Designing a minibinder against a YwqK family antitoxin from Chitinophaga

The surface this binder covered was an exposed strand of the target and the sheet face beside it, where several arginines lie around a methionine, a glutamine and a tryptophan. The target was a YwqK family antitoxin from a Chitinophaga toxin-antitoxin system. The 71-residue minibinder paired its first strand with the target's strand, flanked by its N-terminal loop and second helix.

Target sequence: MTKYSRLLSGLSLLSLTTGAWSCTDTVAPNRQLLRQVMREENGSIRWKVYGFSDDPNKEKVEVYFTNGKVKEVFFRHYGHKEGPGTVFYENGTLSETGHWHEDNRVGEFRYYRQDGKLECVQYFGLIGESIEPR

Starting binder: MSLEGFLLQLTLKKDGTAIFYVNGKPILKVKVDKKNFDSVEEKLRKYLKENYGDEAVKVLDSLMERFKKYV

Predicted complex (target, then binder):
């Protein structure tokens, strides 16, 4: 194989992709890759962790109640909670939503009662301190 | 090697016995408590590093951090 063959294939492939789909030249969409499963002896899952094909330092964590319903879903980046997080009650209704930055709550957090009614909204500063929104 | 096909699994029995699997194959069965947790973790790290490489060790570290809460 010649040097020109490798160079031409690289550059020529780029020109072949410049048509209507130039934005598809970006990295393929994030693909979730199951990396961990923890089970009880009876086979019930207690947690799963997914990696991501485009970022080996990103994880999605799903934690389960003993009844098999999802308890919590959150993301980690470099081992720290980062991005959206959601918590559910054991009956499957929403309990909490918000965002994390380096293991700290940031911005708006919404807390719900088991009947689904919004109970409380809290706003957290950059380092996770609670502040009263106005 | 790529980690595309790497899956680390843990089954925890009522008596505290933990069974670790890689891709469905058991690699360690041991009763885990607070006293031996670090020793078990080190044994798993050595095994995974030698047989699957450093990226597999990162997956283990993530799993053991969460598992520690159940011990």
């Amino acid at each position: 194989m010649t040097k020109y063959s490798r160079l031409l294939s690289g550059l020529s492939l780029l020109s072949l992709t410049t048509g209507a789909w130039s934005c598809t030249d970006t990295v393929a969409p994030n693909r979730q890759l199951l990396r961990q499963v923890m089970r009880e002896e009876n086979g019930s899952i207690r947690w799963k962790v997914y990696g991501f094909s485009d970022d080996p330092n990103k994880e999605k964590v799903e934690v389960y109640f003993t009844n098999g319903k999802v308890k919590e879903v959150f993301f980690r980046h470099y081992g720290h909670k980062e991005g959206p997080g959601t918590v559910f009650y054991e009956n499957g209704t929403l309990s909490e939503t918000g965002h994390w930055h380096e293991d700290n709550r940031v911005g708006e957090f919404r807390y719900y009662r088991q009947d689904g009614k919004l109970e409380c909204v809290q706003y957290f500063g950059l380092i996770g301190e609670s502040i009263e929104p106005r | 090697m790529s980690l595309e096909g790497f899956l680390l699994q843990l089954t925890l029995k009522k008596d505290g016995t933990a069974i670790f699997y890689v891709n469905g194959k058991p690699i360690l069965k041991v009763k885990v408590d607070k006293k031996n947790f670090d020793s078990v973790e080190e044994k798993l790290r050595k095994y995974l590093k030698e047989n699957y490489g450093d990226e597999a060790v990162k997956v283990l570290d993530s799993l053991m951090e969460r598992f520690k809460k159940y011990v």

All structures were computer models, and all binding effects were predicted from them rather than measured. Each candidate was built on the running best. Swapped residues are the binder's, and residues written like Arg35 are the target's unless marked otherwise.

1. The first candidate combined phenylalanine 6 to leucine, leucine 10 to asparagine, leucine 12 to methionine and leucine 63 to methionine. Originally, position 6 made a backbone hydrogen bond to Arg35, positions 10 and 12 paired with the target strand and rested on Met38, and 63 lay against Gln36. The variant was predicted to bind far worse. Position 10 kept its contacts and binder Phe67 reached Met38, but position 12 now only grazed the strand. That lost pairing may explain the drop.

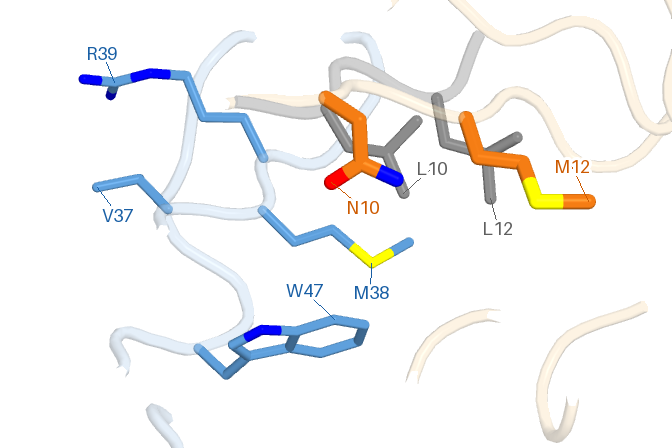
Leucine 10 to asparagine and leucine 12 to methionine near Val37, Met38 and Arg39, with old side chains gray, new ones orange and target residues blue. Each close-up shows one of several predicted models, with close polar atoms joined by dashes; the description keeps to bonds found in a majority of the models.

2. Next came phenylalanine 6 to aspartate, leucine 7 to tryptophan, leucine 63 to serine and glutamate 65 to aspartate. The old residues touched Arg35, Leu34 through Gln36, Gln36 and Arg76, respectively. These swaps rendered the binder far less potent in the prediction. No reliable bound arrangement emerged, so the contacts could not say why.

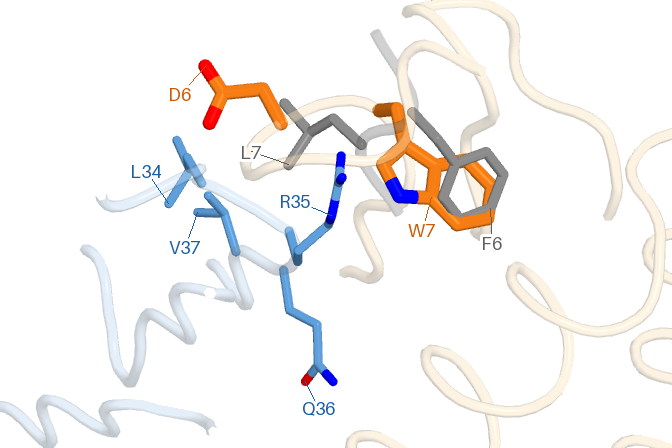
Phenylalanine 6 to aspartate and leucine 7 to tryptophan, overlaid on the earlier pose beside Leu34 through Val37.

3. This candidate carried glutamate 4 to proline, leucine 7 to phenylalanine, leucine 10 to valine and lysine 13 to proline. Position 4 had formed a salt bridge with Arg31, while the others lined the target from Leu34 to Glu41. The set made for a much worse predicted binder, with no trustworthy placement. Proline lacks an amide hydrogen and restricts the backbone, so it may have distorted the loop or strand.

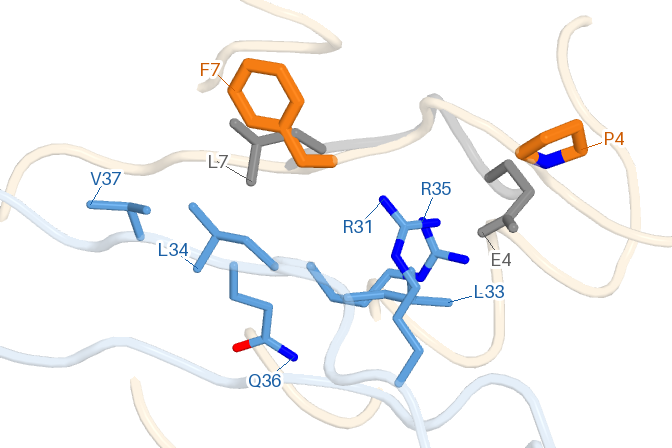
Leucine 7 to phenylalanine and glutamate 4 to proline, overlaid on the earlier pose near Arg31 and Leu33 through Val37.

4. The swaps were leucine 3 to methionine, leucine 63 to alanine, arginine 66 to valine and phenylalanine 67 to leucine. Position 3 had a backbone hydrogen bond to Arg35, 63 touched Gln36, and 66 leaned on Trp47, which 67 grazed. The variant was expected to fall far short of the running best. Its docking was uncertain, perhaps because the smaller helix side chains left the interface underfilled.

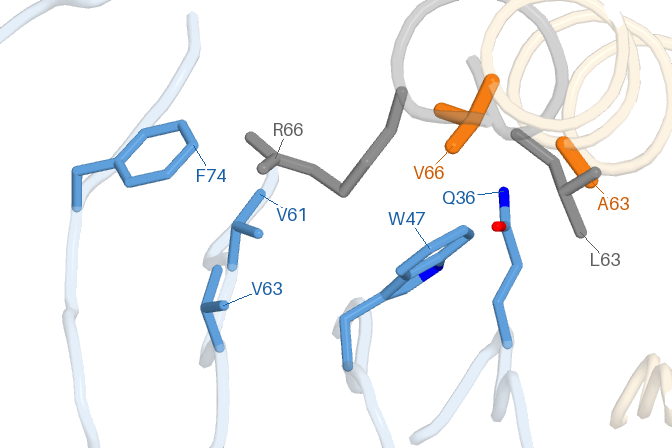
Arginine 66 to valine and leucine 63 to alanine near Gln36, Trp47 and Phe74.

5. Leucine 63 to histidine changed only the helix residue lying against Gln36. This variant bound far worse in the model. The histidine hydrogen-bonded to Gln36 and touched both it and Trp47. Those added contacts probably did not repay the cost of shielding a polar ring from water.

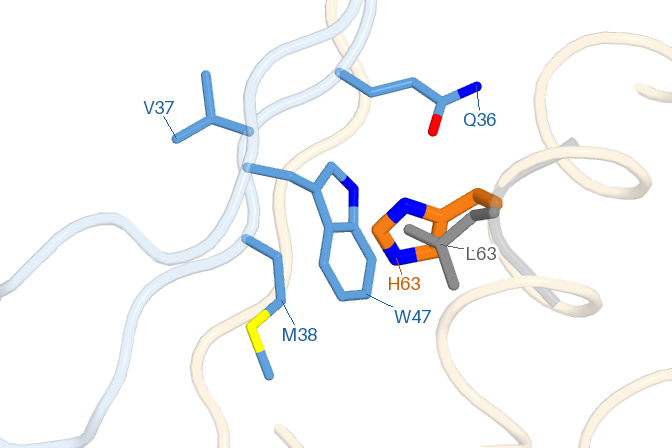
Leucine 63 to histidine beside Gln36, Met38 and Trp47.

6. Lysine 58 to methionine altered a helix position with no persistent target contact. It left the binder neither more nor less potent in the prediction. The methionine only brushed Pro56 and Asn57, and binder Leu3 settled against Arg35, apparently too little to matter.

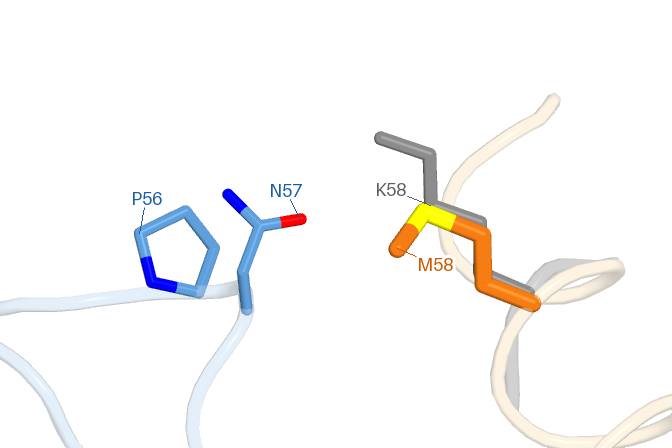
Lysine 58 to methionine near Pro56 and Asn57.

7. Leucine 63 to methionine was tried alone, again at the Gln36 contact. It made for a better predicted binder and became the running best. The methionine still rested on Gln36 and gained no new partner. A flexible, unbranched, nonpolar side chain may simply have fitted there better than leucine or histidine. In candidate 1, the accompanying swaps had evidently masked this benefit.

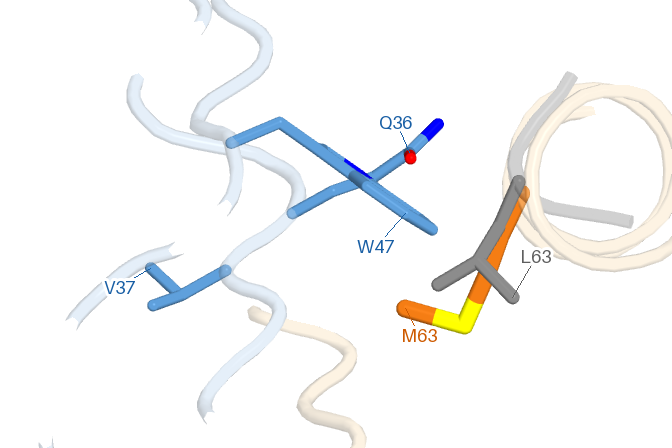
Leucine 63 to methionine beside Gln36, Val37 and Trp47.

8. This candidate joined leucine 12 to tyrosine, isoleucine 19 to threonine, glutamate 65 to lysine and arginine 66 to lysine. Position 12 had paired with Arg39 and Glu41, 19 had no lasting contact from the second strand, 65 bridged to Arg76, and 66 touched Trp47. The variant was expected to fall well short of the running best. The Glu41 pairing, the Arg76 bridge and binder Ser62's hydrogen bond to Glu59 all disappeared. Shorter strand pairing and added positive charge near Arg76 could both have hurt.

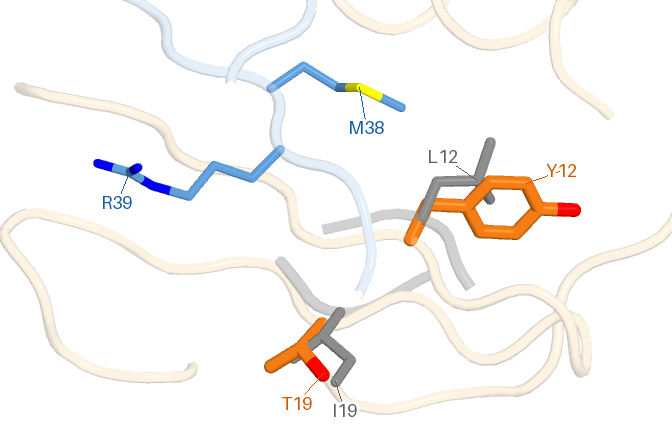
Leucine 12 to tyrosine and isoleucine 19 to threonine, with Met38 and Arg39.

9. Arginine 66 to aspartate reversed a charge that lay on Trp47, close to the likewise positive Arg76. The variant was predicted to bind worse. The aspartate kept the Trp47 contact and bridged to Arg76, but binder Glu65 lost its own bridge, binder Lys69 came near Arg76, and binder Tyr70 traded packing on Arg46 for a backbone hydrogen bond. The new salt bridge seems to have displaced an existing one while unsettling its neighbors.

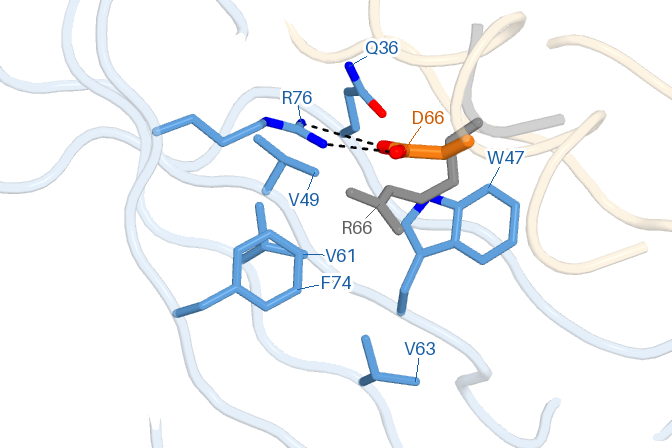
Arginine 66 to aspartate near Trp47, Phe74 and Arg76.

10. Glutamate 4 to leucine, glutamine 9 to tryptophan, lysine 13 to asparagine and tyrosine 70 to glutamate came together. In the running best, position 4 grazed Arg35, 9 grazed Val37 and Arg39, 13 touched Glu41, and 70 lay on Arg46 and Trp47. The swaps rendered the modelled binder far less potent, and it could not be placed reliably. Losing the aromatic ring at 70 was one possible cause.

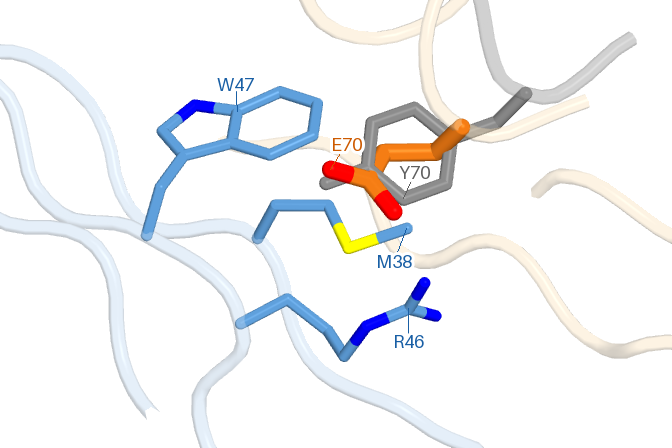
Tyrosine 70 to glutamate, overlaid on the earlier pose near Met38, Arg46 and Trp47.

11. The next set was methionine 1 to glutamine, glutamine 9 to glutamate, lysine 58 to methionine and arginine 66 to aspartate. Position 1 had brushed Pro56, 9 had brushed Val37 and Arg39, 58 had no regular partner, and 66 lay on Trp47. Together they made for a better predicted binder, and all were carried forward. Position 1 left the target, 9 formed a salt bridge with Arg39, 58 settled on Pro56, and 66 took over the Arg76 bridge from binder Glu65. Since the swaps at 58 and 66 had not helped singly, the Arg39 bridge was a plausible contributor, but no candidate isolated it.

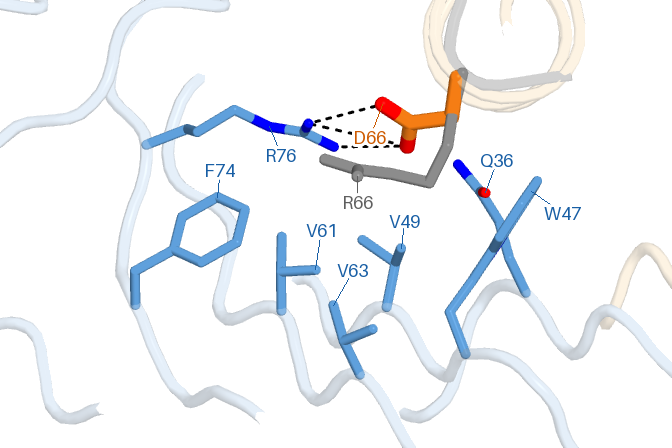
Arginine 66 to aspartate among Gln36, Trp47 and Arg76.

12. Lysine 13 to tyrosine replaced a strand residue resting against Glu41. The variant was expected to fall short of the running best. The tyrosine still touched Glu41, and binder Glu9 picked up Val37, so the contacts did not explain the loss. Removing a positive charge near a glutamate may have mattered.

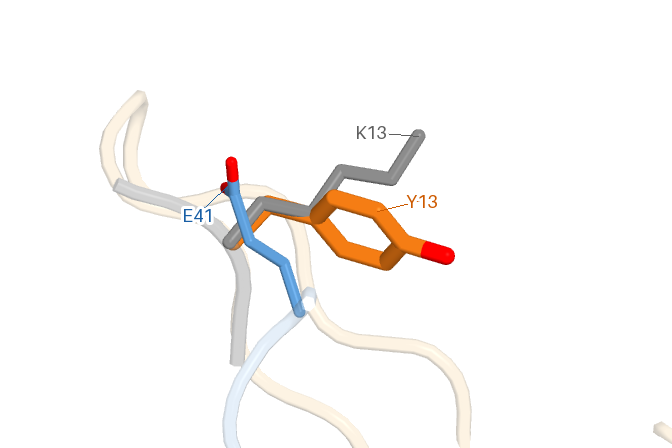
Lysine 13 to tyrosine beside Glu41.

13. Lysine 68 to arginine changed a helix residue that did not engage the target. The variant was predicted to bind about as well and was not kept. The arginine also stayed clear, consistent with a conservative swap outside the interface, although binder Glu4 lost its bridge to Arg31.

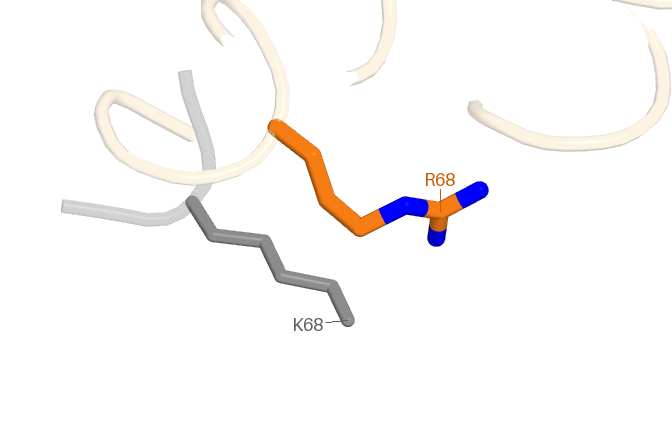
Lysine 68 to arginine, with no target residue near enough to draw.

14. This candidate combined leucine 10 to glycine, lysine 13 to phenylalanine, proline 26 to glutamate and lysine 68 to arginine. Position 10 had paired with Val37 and Arg39 and touched Met38, 13 had touched Glu41, and the others had no steady partner. Predicted potency was about unchanged, and the running best stayed. The glycine kept the pairing but lost Met38, which binder Met63 now reached, while the phenylalanine lay on Glu41. The backbone at 10 may matter more than its side chain, though the swaps could have offset one another.

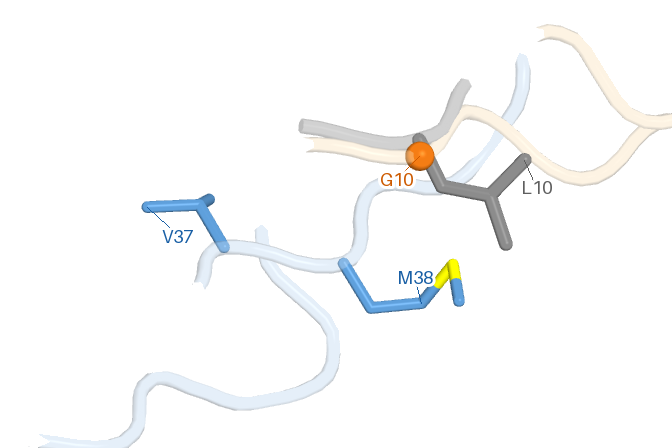
Leucine 10 to glycine beside Val37 and Met38.

15. Phenylalanine 6 to tyrosine added a hydroxyl to a loop residue with a backbone hydrogen bond to Arg35. It made for a far worse predicted binder. That bond survived, but binder Leu3 lost its own to Arg35, and binder Val59 stopped packing against Gln36. The hydroxyl may have shifted the loop and helix.

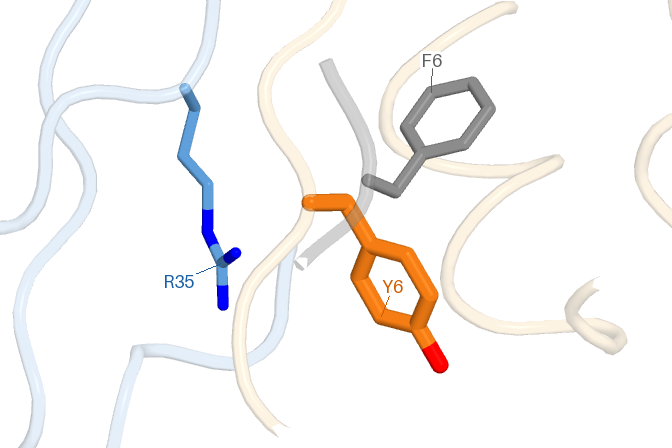
Phenylalanine 6 to tyrosine beside Arg35.

16. Leucine 10 to phenylalanine enlarged a strand residue lying on Met38. The variant was expected to trail the running best. Position 10 kept its contacts and reached Trp47, but binder Leu12 lost Met38 and its pairing with Arg39 and Glu41. The bulky ring probably pried that end of the strand away.

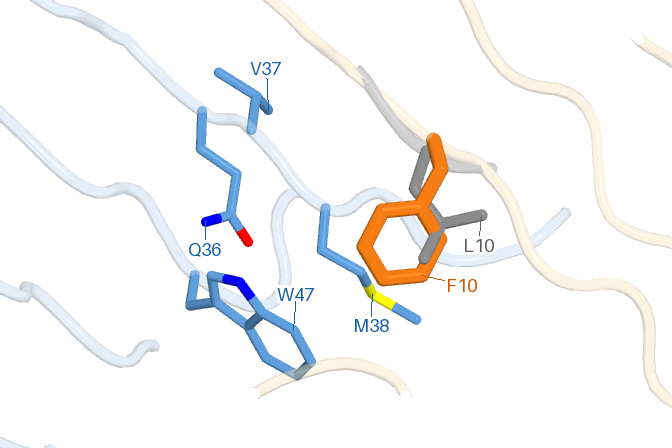
Leucine 10 to phenylalanine near Val37, Met38 and Trp47.

17. Leucine 7 to tyrosine altered the loop residue nestled against Leu34, Arg35 and Gln36. The variant was computed to bind far worse. The tyrosine touched Val37 in place of Gln36, binder Val59 lost its backbone hydrogen bond to Gln36, and binder Leu12 lost Met38 and Glu41. The larger side chain likely pushed the binder out of alignment.

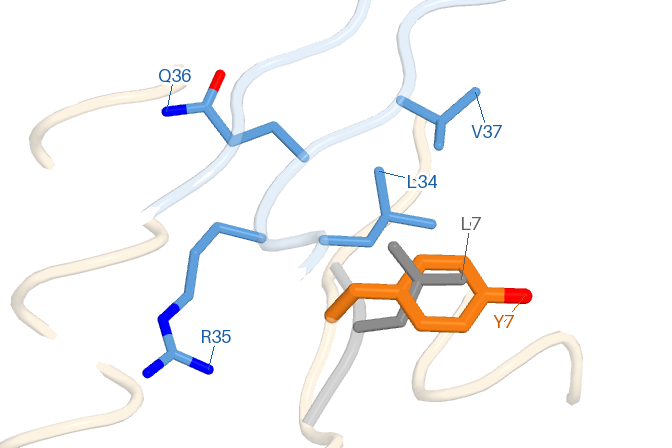
Leucine 7 to tyrosine beside Leu34 through Val37.

The overall best was candidate 11, which had a confidently modelled interface and was predicted to bind better than the start. It carried methionine 1 to glutamine, glutamine 9 to glutamate, lysine 58 to methionine, leucine 63 to methionine and arginine 66 to aspartate.

Final binder: QSLEGFLLELTLKKDGTAIFYVNGKPILKVKVDKKNFDSVEEKLRKYLKENYGDEAVMVLDSMMEDFKKYV

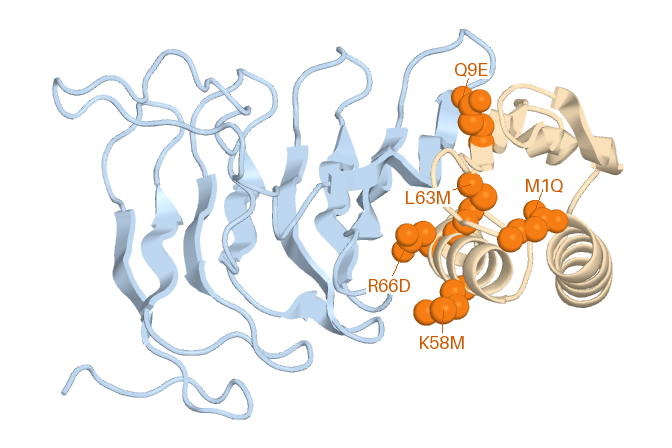
The final complex, with the target pale blue, the binder pale orange and side chains that differ from the start as orange spheres.

For this target, the predictions favored unbroken backbone pairing from binder positions 8, 10 and 12 to Arg35, Val37, Arg39 and Glu41. That went with leucine at 12, nothing bulkier than leucine at 10, and phenylalanine and leucine at loop positions 6 and 7. On the helix, they favored methionine at 63 against Gln36, the only gain traced to a single swap, and the best design kept tyrosine at 70 on Trp47. Acidic residues at 9 and 66, facing Arg39 and Arg76, and methionine at 58 on Pro56 were favored only as part of a combination. The predictions argued against tyrosine at 6, 7 or 13, phenylalanine at 10 and histidine at 63, and against gaining a side-chain contact at the expense of strand pairing.